User: The target is a bacterial metallopeptidase family protein.

Target sequence: MVNLSQKEFDRMVHLAIRRIPEAIRKQLHNIIITVQRRPSRKLLAELDLPADEPLLGIFQGTPLTERSATVPPLYPDTIFLFQEPLEAMCANLEELQLEIEITVVHEVAHYLGMGEAELAALGYE

Starting binder: SLLAEADRVKTVEEARKFAEEAIKKNPRRAGLALYKILRRFLEEEPTEETQKEIEELAKENKKKLNPRVAFLMIFLAFFAKKRSQ

Predicted complex (target, then binder):
């Protein structure tokens, strides 16, 4: 099991982001990435998930495909990363870095409005 | 380890063979290893041919891998295509 201080985990997040392909990394320009120790019970309830769900991350905001040209979003687009679930699934630091990368890229897809249904509609199913 | 073995994969055909064996050993770690390989391919040869090969590999392994990883591989291929214009 990996067990980092918050400062060490934040440093790992920065390292992981630098390895994400440039085209995708550029999408983070307007996205806040923040780390929380674990998903709150309130968040899990809002998502209709078990109280002990090991949620790794989530995008909270307005996907670009739903954005109004004349009405700005009320809150900044944010990707939350959850430190404890991410560490718990990894055996070492290399796995942790890769899992953070995968989680961030997955949440960027949500920011772009590209879910599984959207990719299937484009013929990628 | 699968992650160390991933460093030796140089072509999409080698990645296909790697995926077949890695999934048998550990499906979750196979997903991490494949992400590592495909990320490198996109960094080294961001061409339409590379994008199509990644897409095909993702589709071939979609049901054998964690759905999150399969989605990611398809998303990477799609987004790399958009970047190349």

All structures and binding effects here are computed, and only experiments could confirm them.

The first trial changes binder Tyr35 to Leu and Lys62 to Asn. Tyr35 rests against target Leu98, Glu101 and Ile102 and hydrogen-bonds to Glu101, while Lys62 bonds to the backbone of target Glu125. What happens?

Expert: The variant is predicted to bind far more weakly, and it cannot be placed reliably on the target. Leucine lacks tyrosine's reach and hydroxyl, and asparagine is shorter than lysine, so either could be responsible. The starting binder remains the parent sequence.

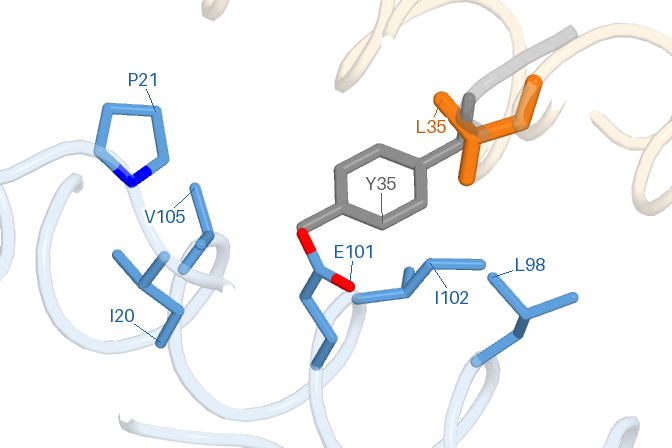
Tyr35 to Leu near target Leu98, Glu101 and Ile102, with the old side chain gray, the new one orange and target residues blue. In every panel, a dashed line is a polar contact in that particular model; the text follows the consensus of the predictions, so the two can differ.

User: Next come Arg39 to Gln and Arg83 to Pro. Arg39 forms a salt bridge with target Glu101 but lies against the like-charged Arg19. Arg83 grazes target Ala23.

Expert: Predicted affinity decreases sharply. Gln39 bonds to the Arg19 backbone but cannot keep the salt bridge, and binder Glu43 loses its own with Arg19. Pro83 makes no lasting contact and may also disturb its helix.

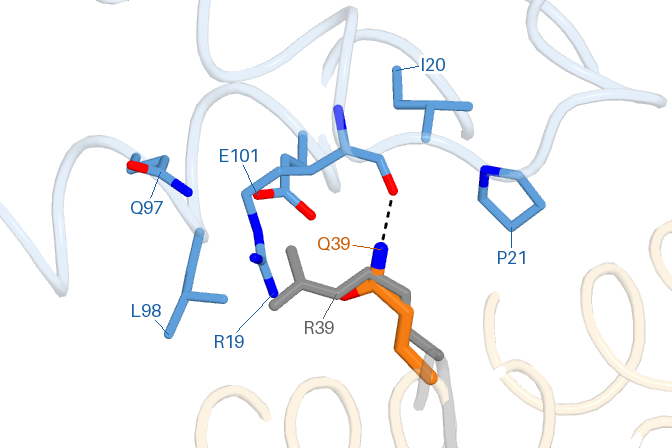
Arg39 to Gln near target Arg19 and Glu101.

User: What about Lys59 to Ala with Leu76 to Gln? Lys59 leans on target Tyr124, and Leu76 skims target Pro21, Ile24 and Val105.

Expert: The pair is predicted to be deleterious. Neither new residue holds a target contact. Alanine is probably too short to reach, and polar glutamine may suit its greasy surroundings poorly.

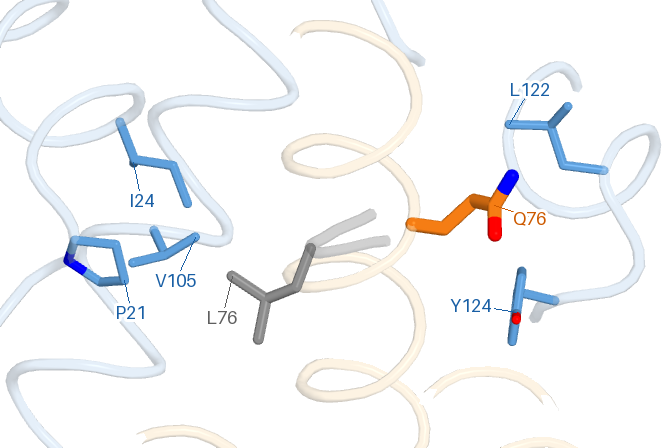
Leu76 to Gln near target Pro21, Ile24 and Val105.

User: Now Leu3 to Trp and Phe71 to Tyr. Leu3 touches target Glu94 and Leu98, while Phe71 nestles among target His106, Ala109, Gly115, Glu116 and Leu119.

Expert: This variant underperforms in silico. Trp3 adds target Glu95 to its contacts, but Tyr71 keeps only Glu116. That suggests the site has little room for a hydroxyl, though the tryptophan could share the blame.

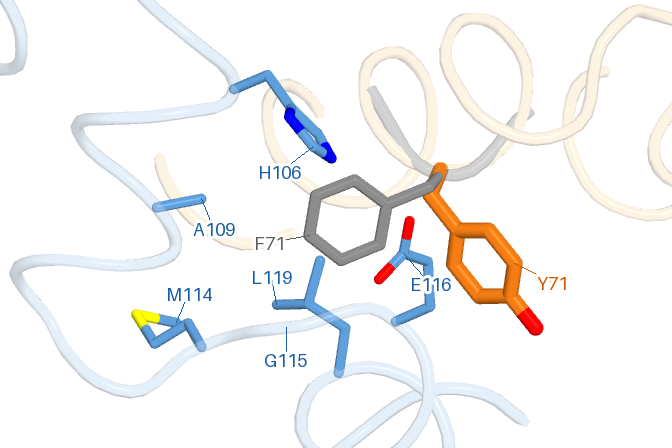
Phe71 to Tyr near target His106, Ala109, Glu116 and Leu119.

User: And Leu3 to His with Phe78 to Tyr? Leu3 has the same partners, and Phe78 sits against target Met114, Leu122 and Tyr124.

Expert: The binder is predicted to bind more weakly. His3 retains only Glu94, and Tyr78 only Met114. Both mutations add polarity and lose a target leucine contact, which plausibly explains the result.

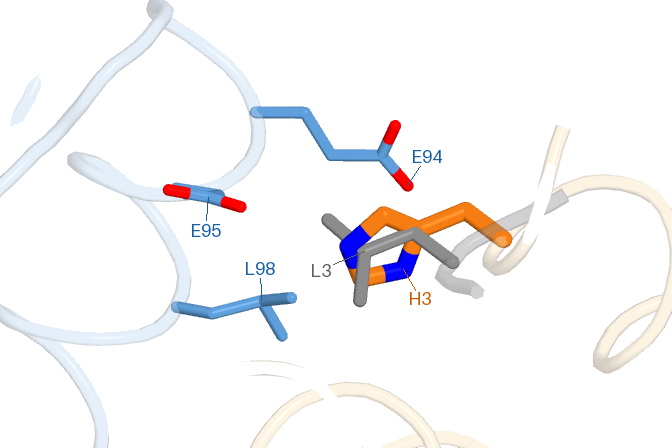
Leu3 to His near target Glu94, Glu95 and Leu98.

User: What of Leu76 to Ile and Arg83 to Phe? Both old residues only brush the target, Leu76 at Pro21, Ile24 and Val105, and Arg83 at Ala23.

Expert: The effect is predicted to be neutral, so the parent sequence stays. Ile76 grazes Ile24, and Phe83 settles against Ala23. These peripheral positions seem to accept hydrophobic replacements without benefiting.

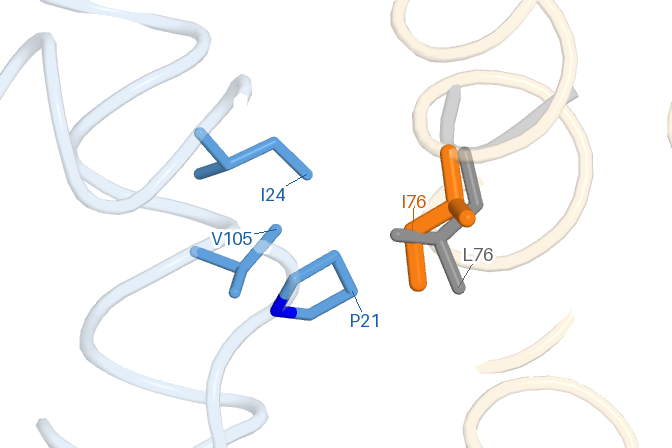
Leu76 to Ile near target Pro21, Ile24 and Val105.

User: The next trial pairs Arg39 to Lys with Leu72 to Val. Arg39 lies between target Arg19 and Glu101, and Leu72 contacts target Ile102 and Val105.

Expert: Predicted affinity increases, and this becomes the parent sequence. Lys39 keeps the Glu101 salt bridge, bonds to the Arg19 backbone and touches target Pro21. Val72 keeps both partners and adds target His106, though binder Glu43 loses its salt bridge. Lysine may ease repulsion from Arg19 while preserving the charge that glutamine lacked, and the smaller valine may let its helix sit closer. Their contributions cannot be separated.

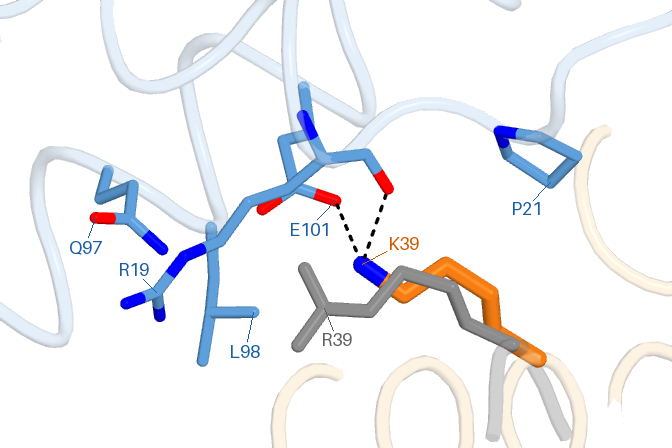
Arg39 to Lys near target Arg19, Pro21 and Glu101.

User: How about Gln51 to Phe and Phe78 to Met? Gln51 hardly reaches target Tyr124, while Phe78 covers target Met114, Leu122 and Tyr124.

Expert: Predicted binding is about unchanged, and neither mutation is kept. Phe51 finds no stable partner, and Met78 trades Met114 for target Leu119. Given the earlier tyrosine result, position 78 may need nonpolar character more than a ring.

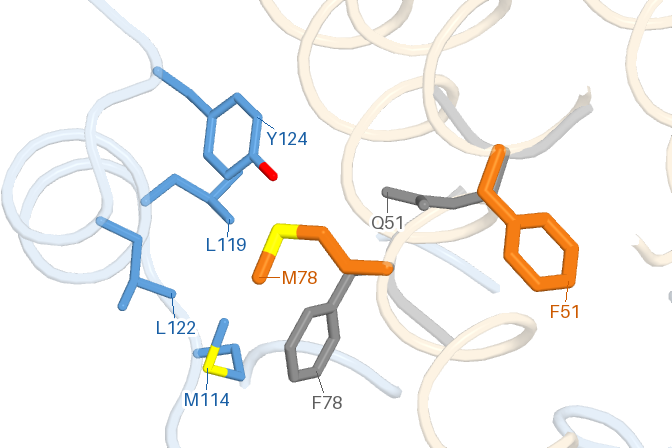
Phe78 to Met and Gln51 to Phe, with target Met114, Leu119, Leu122 and Tyr124.

User: Consider Tyr35 to Lys and Glu43 to Asp. Tyr35 bonds to target Glu101 and lies over Leu98 and Ile102. Glu43 now just skims target Arg19 and Pro21.

Expert: A large loss of affinity is predicted, with no trustworthy binding arrangement. Lysine could in principle pair with Glu101, but it offers no broad ring. Both variants lacking Tyr35 behave this way, which implicates the tyrosine, although each carries a second mutation.

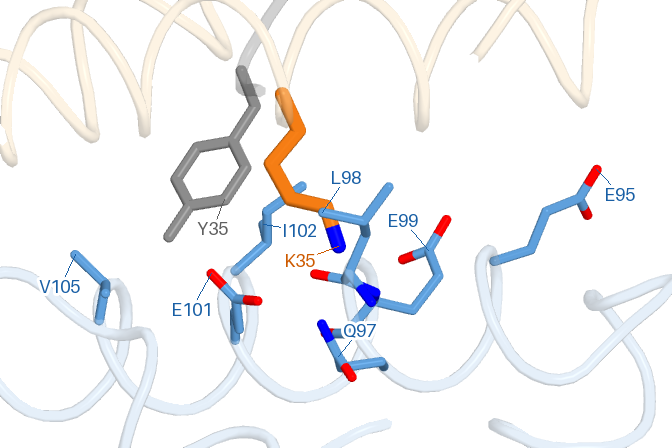
Tyr35 to Lys, with the variant overlaid on the earlier design's pose, near target Leu98, Glu101 and Ile102.

User: Next are Glu55 to Asp and Phe75 to Met. Glu55 touches and hydrogen-bonds to target Tyr124. Phe75 is surrounded by target Ile24, Val105, Ala109, Leu112 and Met114.

Expert: This variant underperforms badly in silico. The binder shifts on the target, and neither new residue maintains a contact. The ring probably anchors the binder in that hydrophobic pocket, though shortening Glu55 may also matter.

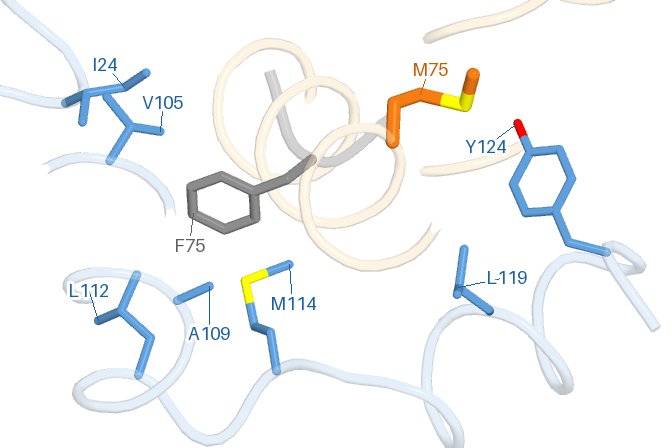
Phe75 to Met near target Ile24, Val105, Ala109, Leu112 and Met114.

User: What about Ile74 to Phe and Phe79 to Ile? Ile74 touches target Tyr124, and Phe79 meets target Ala23, Ile24, Gln27 and Leu112.

Expert: The design is predicted to bind more tightly and becomes the parent sequence. Phe74 reaches both Tyr124 and target Glu125, while Ile79 keeps only Ile24. Binder Leu42 and Glu43 also settle onto target Pro21. The new ring may cover the target's tail better, and less bulk at 79 may let the binder reseat, but neither mutation is tested alone.

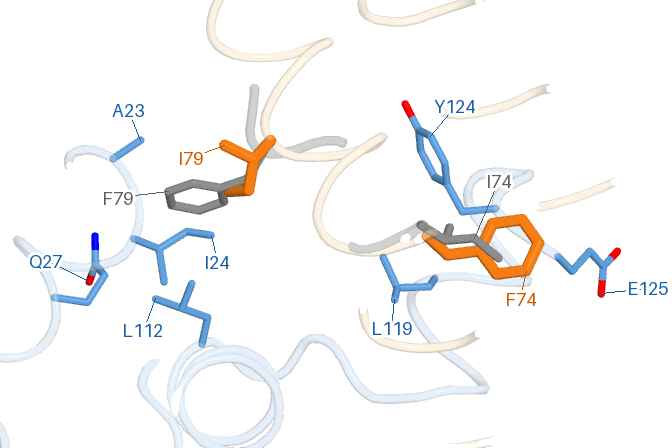
Phe79 to Ile and Ile74 to Phe, with target Ile24, Leu112, Tyr124 and Glu125.

User: Now Leu2 to Ile and Arg68 to Ile. Leu2 has no regular target partner. Arg68 touches target Leu56 and His106, forms a salt bridge with Glu99 and hydrogen-bonds to Thr103.

Expert: Predicted affinity stays about level, and the parent sequence stands. Ile2 remains uninvolved, and Ile68 keeps only His106. The contacts do not explain why losing the polar bonds costs so little.

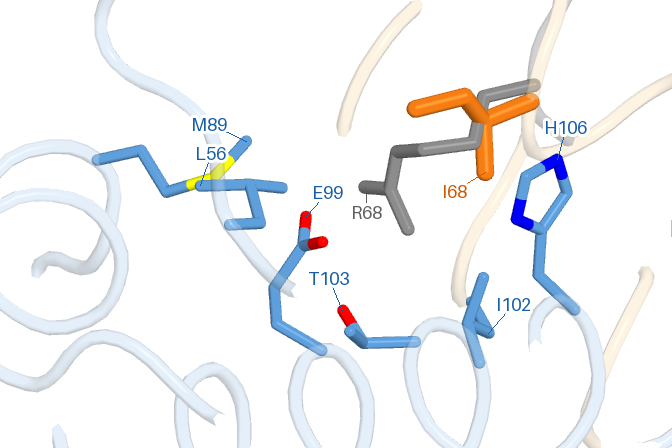
Arg68 to Ile near target Leu56, Glu99, Thr103 and His106.

User: And the same Arg68 to Ile with Arg29 to Leu? Arg29 forms a salt bridge with target Glu95.

Expert: This too is predicted to be neutral and is not adopted. Leu29 rests against Glu95, and Ile68 again touches only His106. These salt bridges may gain little over contact with water, or new packing by binder Val69 and Phe75 may compensate.

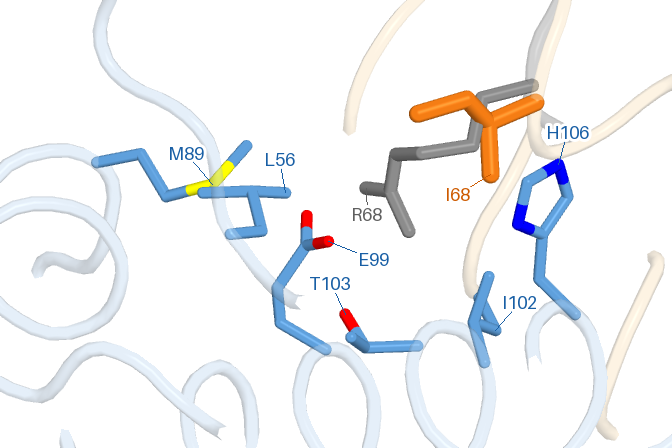
Arg68 to Ile beside target Glu99, Ile102, Thr103 and His106.

User: What happens with Ala77 to Val and Lys81 to His? Ala77 touches target Tyr124, which Lys81 only brushes.

Expert: The variant performs much like the parent sequence in silico and is set aside. Both positions keep the same relationship to Tyr124, so the new side chains apparently add nothing useful.

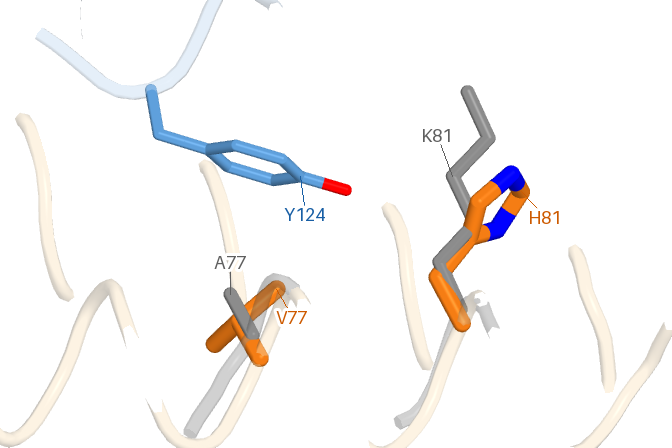
Ala77 to Val and Lys81 to His beside target Tyr124.

User: Next is Phe75 to Met with Arg83 to Asn. Here Phe75 contacts target Ile24, Val105, Ala109 and Leu112, and Arg83 rests on target Ala23.

Expert: Weaker binding is predicted. Met75 keeps Val105 and Ala109 and gains target Met114, but loses Ile24 and Leu112. Asn83 only grazes Ala23. With two Met75 variants underperforming, the flexible chain seems to fill this pocket less well than a ring.

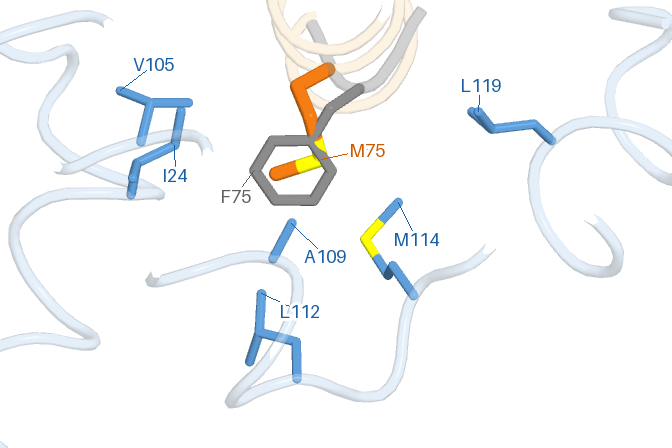
Phe75 to Met beside target Ile24, Val105, Ala109 and Leu112.

User: How about Glu55 to Arg with Lys81 to His? Glu55 lies against target Tyr124, and Lys81 skims it.

Expert: Little change in affinity is predicted, so the parent sequence is retained. Both positions lose Tyr124, while binder Lys59 picks up that residue and target Gly123. Glu55 seems replaceable, which also points toward Met75 in the earlier large predicted loss.

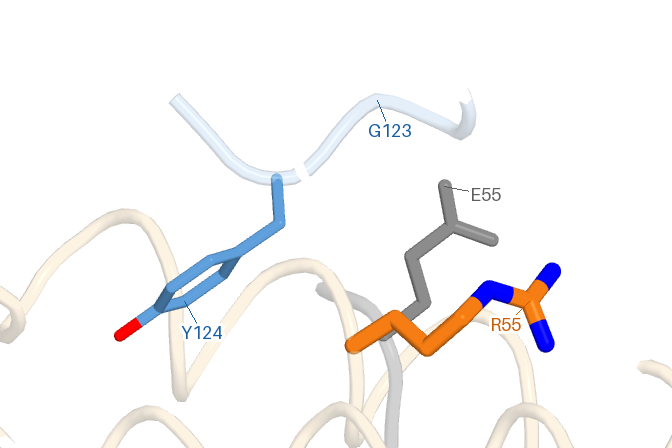
Glu55 to Arg near target Gly123 and Tyr124.

User: Which design comes out best, and what does this target want?

Expert: The best carries Arg39 to Lys, Leu72 to Val, Ile74 to Phe and Phe79 to Ile. It outperforms the starting binder in silico, with a confidently modelled interface.

Final binder: SLLAEADRVKTVEEARKFAEEAIKKNPRRAGLALYKILKRFLEEEPTEETQKEIEELAKENKKKLNPRVAFVMFFLAFIAKKRSQ

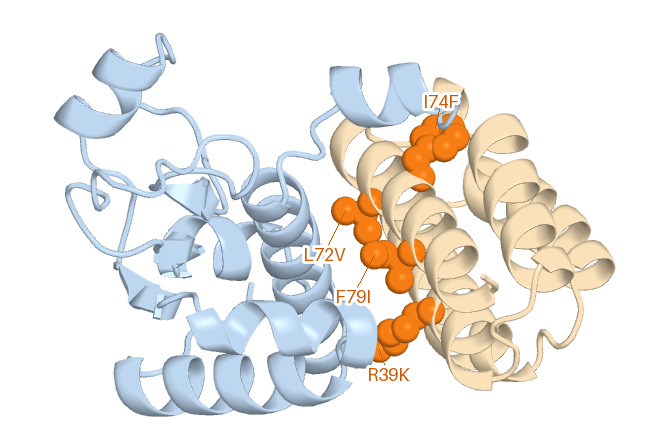
The final complex, with the target pale blue, the binder pale orange and side chains that differ from the start as orange spheres.

The predictions favor a hydrophobic helix face built on binder Phe75, against target Ile24, Val105, Ala109 and Leu112, and binder Phe71, against target His106 through Leu119. Binder position 78 suits a nonpolar residue, either Phe or Met. On another binder helix, they favor Tyr35 for its ring and its bond to target Glu101, and a positive charge at 39 to pair with that same glutamate.

Lys39 with Val72, and Phe74 with Ile79, are each favored as pairs. Binder positions 29, 55, 68, 77 and 81 appear more forgiving. The predictions argue against replacing Tyr35 or Phe75, adding hydroxyls at 71 or 78, removing the charge at 39, and placing proline at 83. They also lean toward keeping Leu3 and a nonpolar residue at 76. Since every trial combines two mutations, these preferences for individual positions remain inferences.